Target, an N-acetyltransferase from *Pseudonocardia* (possibly one domain of it): MVRRATVTDARAIARVQVESWRSAYEGLMPAELLAALSVDERERMWRGVLGSSGAAVLVAEESGALVGFVAVRPRPGDPDVGELLALYIAPSQWRRTIGTLLHNAAVEHLARQGCARAELWVLDGNERAAAFYRARGWIPDGRRQREERPDGFVLPEHGMSLDLRRTGGTARRV

Starting binder, a nanobody: DVQLQASGGGSVQAGGSLRLSCVASQNLDYFPGLGWYRQVPGSQRERVALIIEKYKLYAGSVEGRFTISRDNAKNSIYLQMNNLKPEDSAVYYCRAANIVGYWGQGTQVTVSS

The predicted pose of the binder on its target:
């Protein structure tokens, strides 16, 4: 089941994020930094995000437990472009359809907001993520570098885009 | 949404000091990333100083001269700039980041020789 997150979900979202980072970035980031990730600090961050109107956060639940989330927004100053800011699934759920459900709900949300195109960033070398997005119609768009990640790390990332006008119905059928 | 108000810029002679302030409209604990950046016309905006979780990081050109700090009670981020040099002249911007980055308006720093 996919639903809109509320502030009370902040800790569960933070746990999924920290678990997913430690699993996905093992060997790609210093182990000391990954071990130092704090659910408490991330919970505080998510309380702030969920208490504001800047981004929509959707969560997936299985048997009453939060197992994944996605965050999206229309780009400030260019609302024809939707941003897929984060999509994380608990590591135990990677082989299920949870990622597809969250992705489709996020794309549908951006389309309803009037976005003509969606954009995201993928870490270079993260072939699982790249393949996931390609299978759902995302195409590398030539962007090669974010100025800087929100957490202050500069990682090699590439952009991908999805045309929401042409794929409005197709995106819903993935 | 999230608003940041930067202030404290001005003109100063080389060797002088300035303290920049940035007031956030939300609790600073909501932002794992806090920082100061600067830009001269025609150049890309460059990172000057960051607080990331429990760490402070500085650009090499300012290390030992600049200090970033925060005051949670005032929702404020500071940049103490000592021993200023003409090459430190720029528009300075504060930034707060959660899953996205938010920028303050710039404050001009001019260092004369």
């Amino acid at each position: 089941m996919v639903r809109r997150a509320t502030v009370t979900d902040a800790r569960a979202i933070a746990r999924v994020q920290v678990e997913s980072w430690r699993s996905a970035y093992e060997g790609l980031m210093p182990a000391e930094l990954l071990a130092a990730l704090s659910v408490d600090e991330r919970e505080r961050m998510w309380r702030g995000v969920l208490g504001s109107s800047g981004a929509a956060v959707l969560v997936a639940e299985e048997s009453g437990a939060l197992v994944g989330f996605v965050a999206v927004r229309p780009r400030p100053g260019d609302p024809d472009v939707g941003e897929l800011l984060a999509l994380y699934i608990a590591p135990s759920q990677w082989r299920r359809t949870i990622g597809t459900l969250l992705h489709n709900a996020a794309v549908e949300h951006l389309a309803r907001q009037g976005c003509a195109r969606a954009e995201l960033w993928v870490l270079d070398g993260n072939e699982r993520a790249a393949a996931f997005y390609r299978a759902r119609g995302w195409i590398p768009d030539g962007r090669r570098q974010r100025e800087e990640r929100p957490d202050g790390f500069v990682l090699p990332e590439h952009g991908m885009s999805l045309d929401l006008r042409r794929t409005g119905g197709t995106a819903r059928r993935v | 949404d999230v608003q940041l108000q930067a202030s404290g810029g001005g003109s100063v002679q080389a060797g002088g000091s300035l303290r920049l302030s940035c007031v956030a409209s939300q609790n600073l604990d909501y932002f794992p990333g806090l920082g100061w950046y600067r830009q001269v016309p025609g150049s890309q905006r460059e990172r000057v100083a960051l607080i990331i979780e429990k760490y402070k990081l500085y650009a090499g050109s300012v290390e030992g001269r600049f200090t970033i700090s925060r005051d949670n009670a005032k929702n404020s981020i500071y940049l103490q700039m000592n021993n200023l040099k003409p090459e430190d002249s720029a528009v300075y911007y504060c930034r707060a980041a959660n899953i996205v980055g938010y920028w303050g308006q710039g404050t001009q720093v001019t260092v004369s020789s």

Every outcome and structure described here was computed by a model; none was measured in a laboratory. Residues are numbered sequentially along each chain as shown, not by an antibody scheme.

The site on the target combined a greasy patch with charged surroundings. M45, W46 and V49 lay on helices, L85 and R73 on strands, and E148, P150 and D151 in a loop. In the starting model, binder CDR3 covered much of this surface: I99 sat against target M45, W46, V49 and L85, N98 against M45 and V49, V100 against R73 and L85, and A97 against P150. From CDR1, Y30 met G48 and P32 met M45. In CDR2, I52 touched D151 and E53 lay beside E41, while framework residues Y37 and R47 both engaged E148.

### Candidate 1: A97G + I99L

Both mutations fell in CDR3, and the candidate was predicted to bind much worse than the parent sequence, which was kept. In the parent, A97 touched target P150 and I99 filled the patch formed by M45, W46, V49 and L85. The model gave no trustworthy placement for the variant, so its new contacts could not be read. Glycine removes the small methyl group that met P150, which may have contributed, but the pair could not be separated.

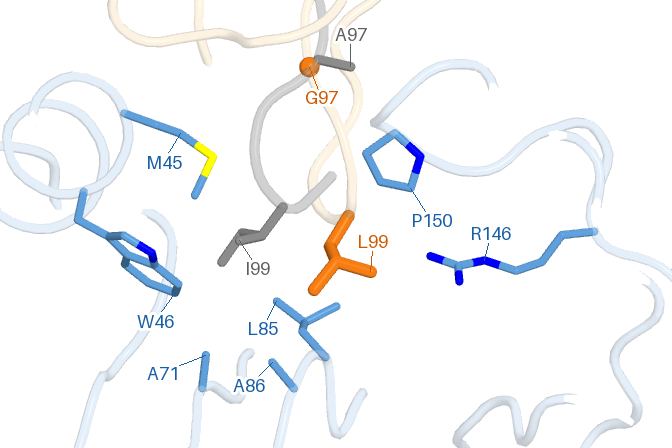
Binder mutations A97G and I99L laid onto the earlier pose, with the old side chains gray, the new ones orange and target residues including M45, W46, L85 and P150 blue. These views use one predicted model apiece and draw its polar contacts as dashes; some don't hold up in repeat predictions, and the text doesn't count them.

### Candidate 2: E53D + A97G

This candidate joined a CDR2 mutation to the CDR3 glycine, and it was much less likely to bind, by the model. The parent sequence stayed. Its E53 had rested against target E41, a residue of like charge, and A97 against P150. E53D keeps the negative charge on a shorter side chain. No reliable pose was available to show what either new residue did, so the cause remained open.

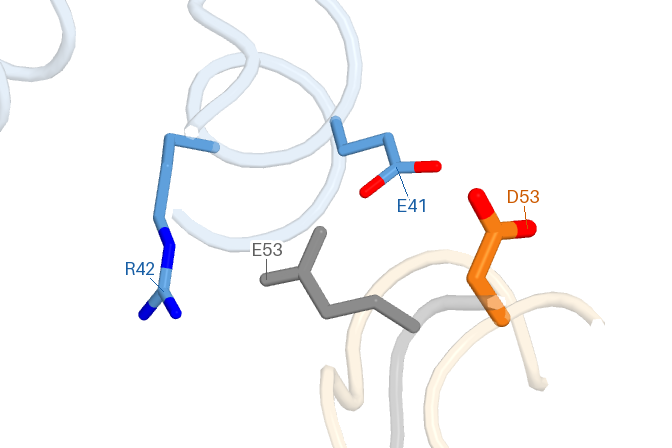
Binder mutation E53D laid onto the earlier pose, near target E41 and R42.

### Candidate 3: G33Q + I99Y

With G33Q in CDR1 and I99Y in CDR3, the candidate was computed to be strongly unfavorable, and the parent sequence was retained. G33 had made only marginal contact with target P150, whereas I99 was buried among M45, W46, V49 and L85. The new pose was too uncertain to interpret. One plausible inference is that the larger, more polar tyrosine suited this greasy patch less well than isoleucine.

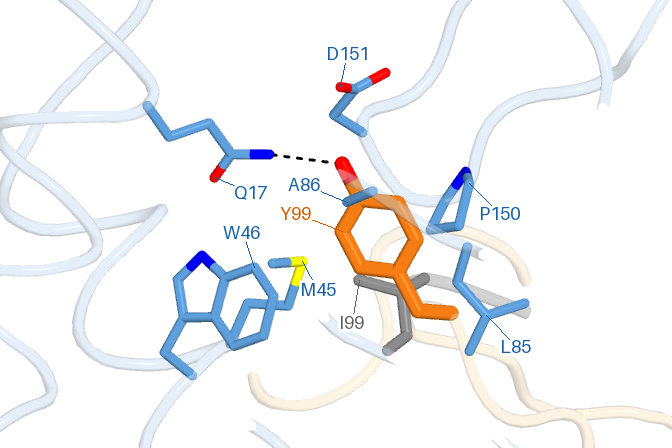
Binder mutation I99Y, with target residues including M45, W46, L85 and P150.

### Candidate 4: E53D + K54Y

These neighboring CDR2 mutations were predicted to bind better together, and the candidate became the parent sequence. Previously, E53 had lain beside target E41 and K54 had no steady partner. Now D53 formed a salt bridge with R42, hydrogen-bonded to the backbone of S38 and touched L37, S38 and E41. Y54 met S38 and E41, with a hydrogen bond to E41. Nearby, I52 reached L33 and Y55 reached E32 and L33, though R47 lost its salt bridge with E148. The opposite charges of D53 and R42 probably helped, but the share owed to each mutation was not isolated.

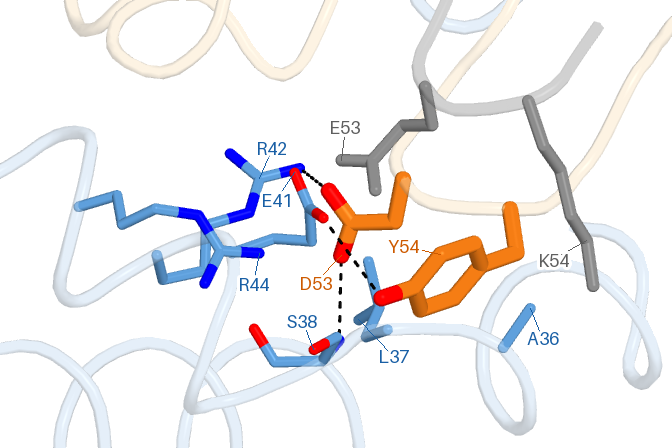
Binder mutations E53D and K54Y beside target L37, S38, E41 and R42.

### Candidate 5: Y54W + L57F

Two CDR2 residues became bulkier aromatics here, and the candidate was expected to be a much weaker binder. It was not carried forward. Y54 had touched target S38 and E41 and hydrogen-bonded to E41; W54 kept only marginal contact with A36, S38 and E41. F57 gained R149 and F153, where L57 had scarcely reached F153. The binder shifted, and Y55 lost L33. The new contacts at position 57 evidently did not make up for the losses, perhaps because tryptophan could not replace the polar link to E41.

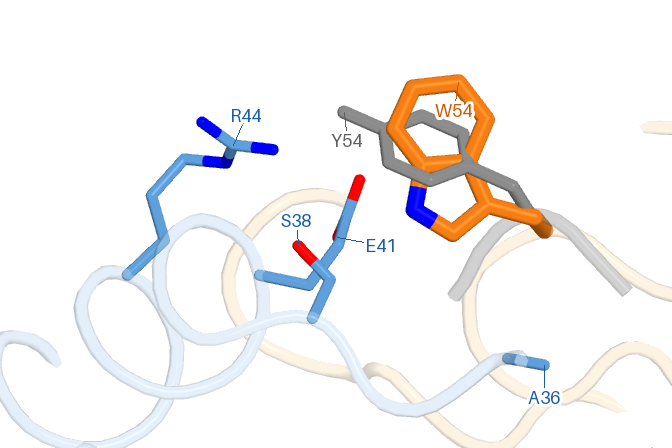
Binder mutation Y54W near target A36, S38, E41 and R44.

### Candidate 6: I52D + L57Y

An acidic residue at position 52 and an aromatic one at 57 made a candidate that was predicted to bind worse, so the parent sequence stood. I52 had rested on target L33; D52 made only slight contact with P150. Y57 gained P150 and G152. As the pose shifted, R47 regained its salt bridge with E148 and D53 gained one with R44, but D53 lost L37 and its hydrogen bond to the backbone of S38. Exchanging a greasy side chain for a charged one beside L33 was a likely cost.

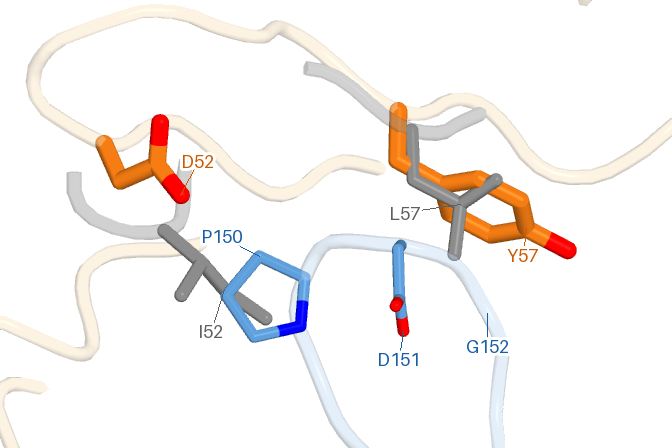
Binder mutations I52D and L57Y in the new pose, with the old binder overlaid, near target P150, D151 and G152.

### Candidate 7: L50Y + A97V

This pairing enlarged one CDR2 and one CDR3 residue. By the model it was less likely to bind, and the parent sequence remained in place. Y50 lay against target E148, where L50 had only grazed G152, and V97 kept the contact with P150. R47 also recovered its salt bridge with E148. Against these gains, I52 lost L33, and D53 lost L37 and its hydrogen bond to the S38 backbone. The weakened CDR2 contacts may explain the result, though not which mutation caused it.

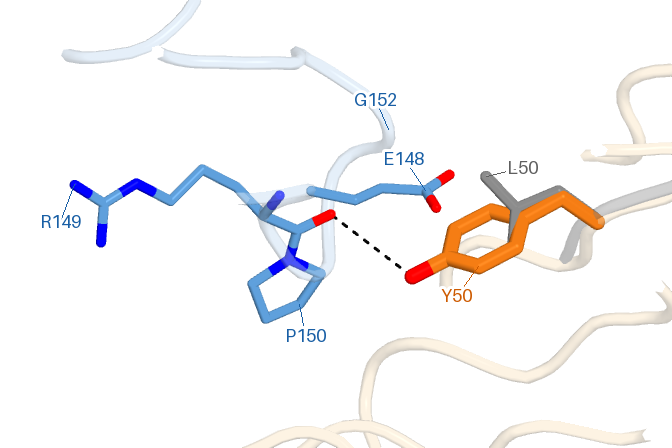
Binder mutation L50Y in the new pose, with the old binder overlaid, near target E148, R149, P150 and G152.

### Candidate 8: A97G + I99G

Two CDR3 side chains were cut back to glycine, and the candidate was computed to be strongly unfavorable. The parent sequence was kept. In it, A97 touched target P150 and I99 touched W46, V49 and L85. The variant had no dependable pose, but glycine has no side chain with which to fill a greasy patch, so the loss at position 99 was a reasonable suspect.

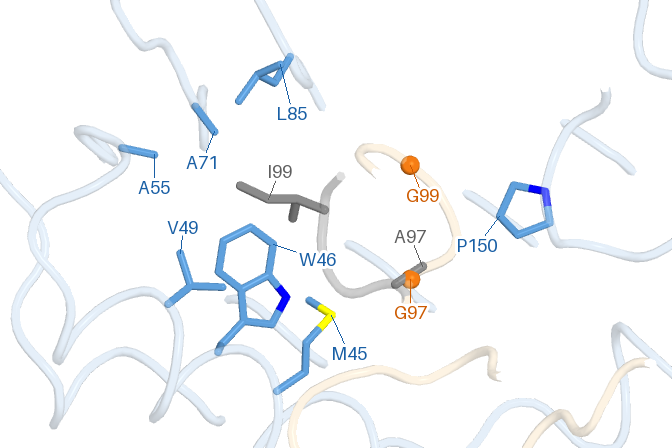
Binder mutations A97G and I99G laid onto the earlier pose, near target M45, W46, V49, L85 and P150.

### Candidate 9: Y55H + N98Y

Y55H lay in CDR2 and N98Y in CDR3. The candidate was expected to be a far weaker binder and was set aside. Y55 had rested on target E32 and L33, and N98 on M45 and V49. No settled pose emerged for the replacements. Tyrosine is much larger than asparagine and may not have fitted at position 98, but the contacts could not confirm this.

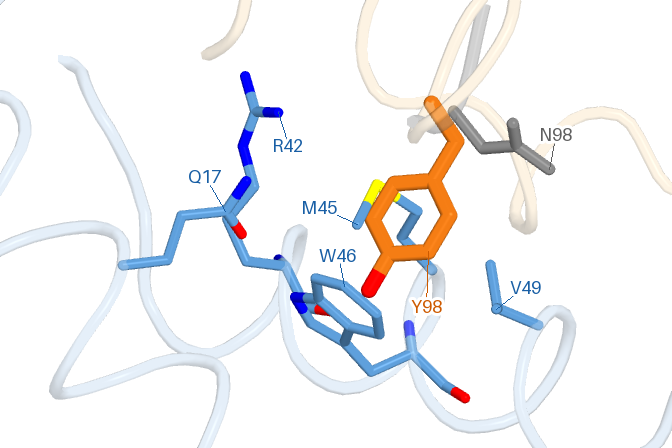
Binder mutation N98Y laid onto the earlier pose, near target R42, M45, W46 and V49.

### Candidate 10: Y30K + Y54R

This candidate put a basic residue in CDR1 and another in CDR2. It was computed to be neither favorable nor unfavorable, and the parent sequence was not replaced. K30 still lay against target G48, as Y30 had. R54 made only marginal contact with A36 and E41, losing S38 and the hydrogen bond to E41. Attraction between arginine and acidic E41 may have offset part of that loss, though no salt bridge was seen.

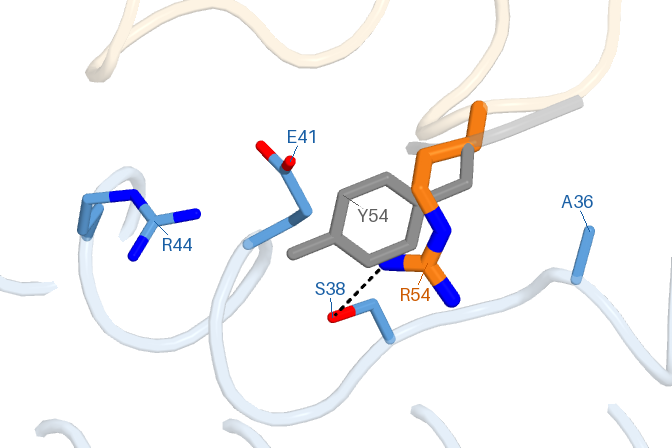
Binder mutation Y54R near target A36, S38, E41 and R44.

### Candidate 11: L50Y + Y54I

With both mutations in CDR2, the candidate was predicted to bind worse, and the parent sequence held. Y50 hydrogen-bonded to target E148, but I54 merely brushed A36, giving up S38 and E41. D53 also lost L37. Isoleucine cannot form a side-chain hydrogen bond to E41, a likely drawback that the new bond at E148 did not outweigh.

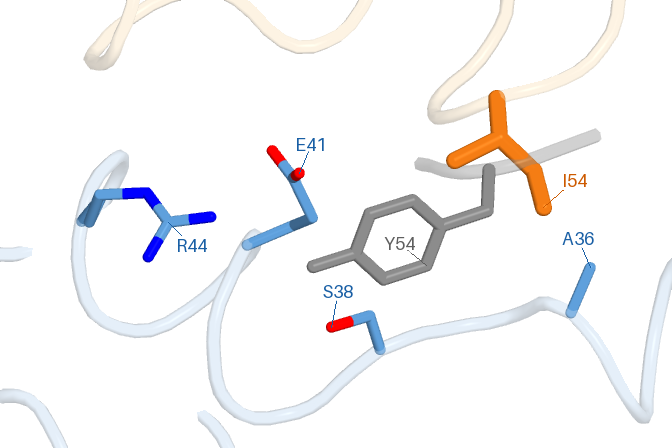
Binder mutation Y54I near target A36, S38, E41 and R44.

### Candidate 12: L50N + D53R

Here D53R reversed a charge in CDR2 while L50N added polarity nearby. The candidate was less likely to bind, by the model, and was not adopted. D53 had paired with target R42 and hydrogen-bonded to the S38 backbone. R53 instead formed a salt bridge with E41 and a hydrogen bond to the A36 backbone, while N50 only grazed P150. The pose shifted: R47 regained E148 and I52 moved from L33 to P150, but Y54 lost S38 and its hydrogen bond to E41. One salt bridge had replaced another, so the lost neighboring contacts probably mattered more.

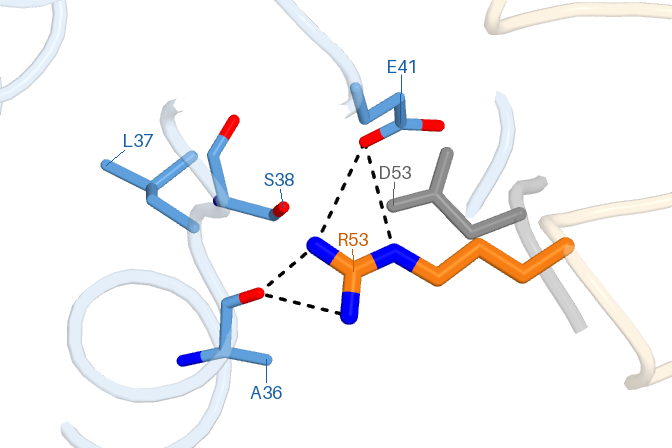
Binder mutation D53R in the new pose, with the old binder overlaid, near target A36, L37, S38 and E41.

### Candidate 13: Y54K + Y55T

Two adjacent CDR2 tyrosines were replaced, and the candidate was computed to be unfavorable. The parent sequence was retained. K54 still touched target E41 but lost S38 and the hydrogen bond. T55 met A36 in place of E32 and L33, and D53 lost L37. The loss of two aromatic side chains probably reduced the contact surface, with the two effects inseparable.

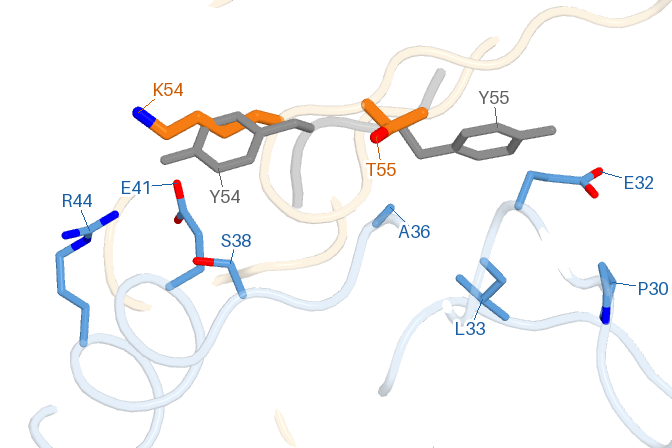
Binder mutations Y54K and Y55T near target E32, L33, A36, S38 and E41.

### Candidate 14: D53G + Y55W

This CDR2 pair was predicted to bind much worse and went no further. G53 had no steady target contact, so the salt bridge with R42 and the hydrogen bond to the S38 backbone were gone. W55 only skimmed E32, losing L33. The pose moved, R47 regained E148, and Y54 lost both S38 and E41. Removing the acidic side chain that faced R42 was a likely contributor.

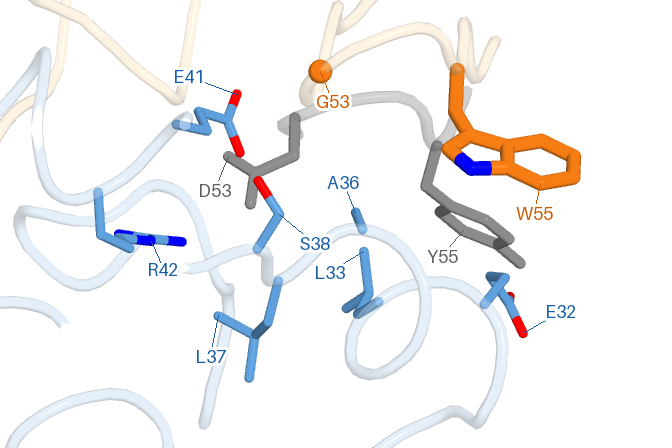
Binder mutations D53G and Y55W near target E32, L33, S38, E41 and R42.

### Candidate 15: Y54N + I99W

One mutation shortened a CDR2 side chain and the other enlarged a CDR3 one. The candidate was expected to be a much weaker binder, leaving the parent sequence unchanged. N54 kept only faint contact with target A36, S38 and E41. W99 still met W46, V49 and L85 and added A71, yet V100 lost L85. More contact at position 99 therefore did not bring a better prediction; tryptophan may simply have been too large there.

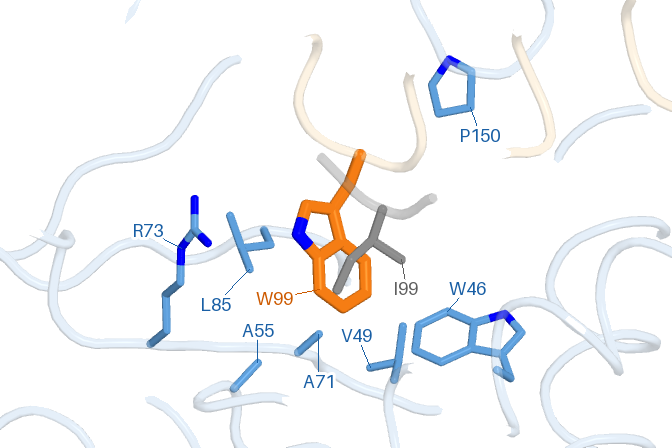
Binder mutation I99W near target W46, V49, A71, R73 and L85.

### Candidate 16: L57I + I99V

Both changes were conservative, greasy for greasy, but the candidate was computed to be strongly unfavorable. The parent sequence stayed. I57 grazed target L33 rather than F153, and V99 kept W46 and L85 but lost V49. Valine's smaller size may have left the patch less well filled, although so modest a change in contacts did not fully explain so large a drop.

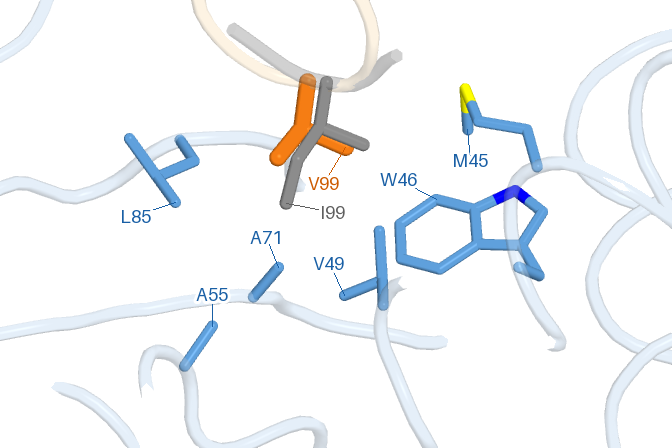
Binder mutation I99V near target M45, W46, V49, A71 and L85.

### Candidate 17: D29S + I99L

This candidate combined a CDR1 and a CDR3 mutation. It was predicted to bind better and became the parent sequence. D29 had rested on target R44; S29 made only slight contact with R44 and M45. L99 kept W46, V49 and L85 and added M45. Elsewhere, I52 lost L33, Y54 lost its hydrogen bond to E41 and V100 lost L85. Leucine's greasy side chain suited the patch, a plausible source of the gain, but the contribution of D29S was not isolated.

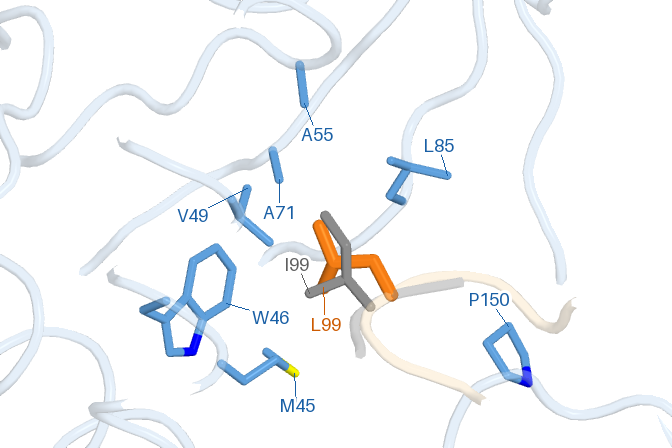
Binder mutation I99L near target M45, W46, V49, A71 and L85.

### The final sequence

The last candidate was also the best overall, carrying D29S, E53D, K54Y and I99L, and it was predicted to bind far better than the starting nanobody: DVQLQASGGGSVQAGGSLRLSCVASQNLSYFPGLGWYRQVPGSQRERVALIIDYYKLYAGSVEGRFTISRDNAKNSIYLQMNNLKPEDSAVYYCRAANLVGYWGQGTQVTVSS

In its confident model, D53 held target R42 and the S38 backbone, Y54 met S38 and E41, and Y55 met E32 and L33. L99 filled the patch of M45, W46, V49 and L85. Framework R70 formed a salt bridge with E41, and R95 hydrogen-bonded to the backbone of E148 and R149.

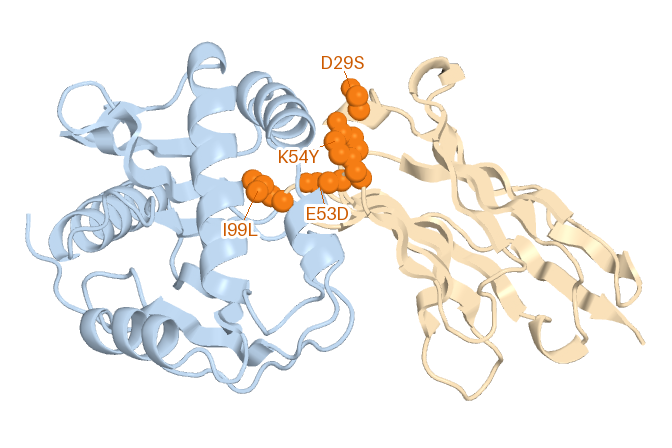
The whole final complex, with the target pale blue, the binder pale orange and the side chains that differ from the start shown as orange spheres.

### What this target wants from a binder

The predictions favored a greasy, mid-sized side chain at binder position 99, facing target M45, W46, V49 and L85. Leucine appeared in the best design and isoleucine served in its predecessors, while candidates with glycine, valine, tyrosine or tryptophan there all fared much worse. Each of those carried a second mutation, so the preference is strong but not proven.

At position 53, they favored a short acidic side chain that can pair with R42 and reach the S38 backbone. Glycine and arginine both appeared in weaker candidates. At position 54, tyrosine beside S38 and E41 was the best choice seen; arginine came out level alongside Y30K, while tryptophan, isoleucine, lysine and asparagine accompanied poorer predictions. Tyrosine at 55, against E32 and L33, was likewise best kept, since histidine, threonine and tryptophan all came with losses.

Glycine at 97 is best avoided: all three candidates containing it did much worse, although E53D and I99L, each paired with it once, later featured in improvements. Changes at positions 50 and 57 never accompanied a gain, even when they added contacts. New contacts at the edge did not reliably repay disruption of the CDR2 network or the greasy patch, so the predictions favor protecting those two regions first.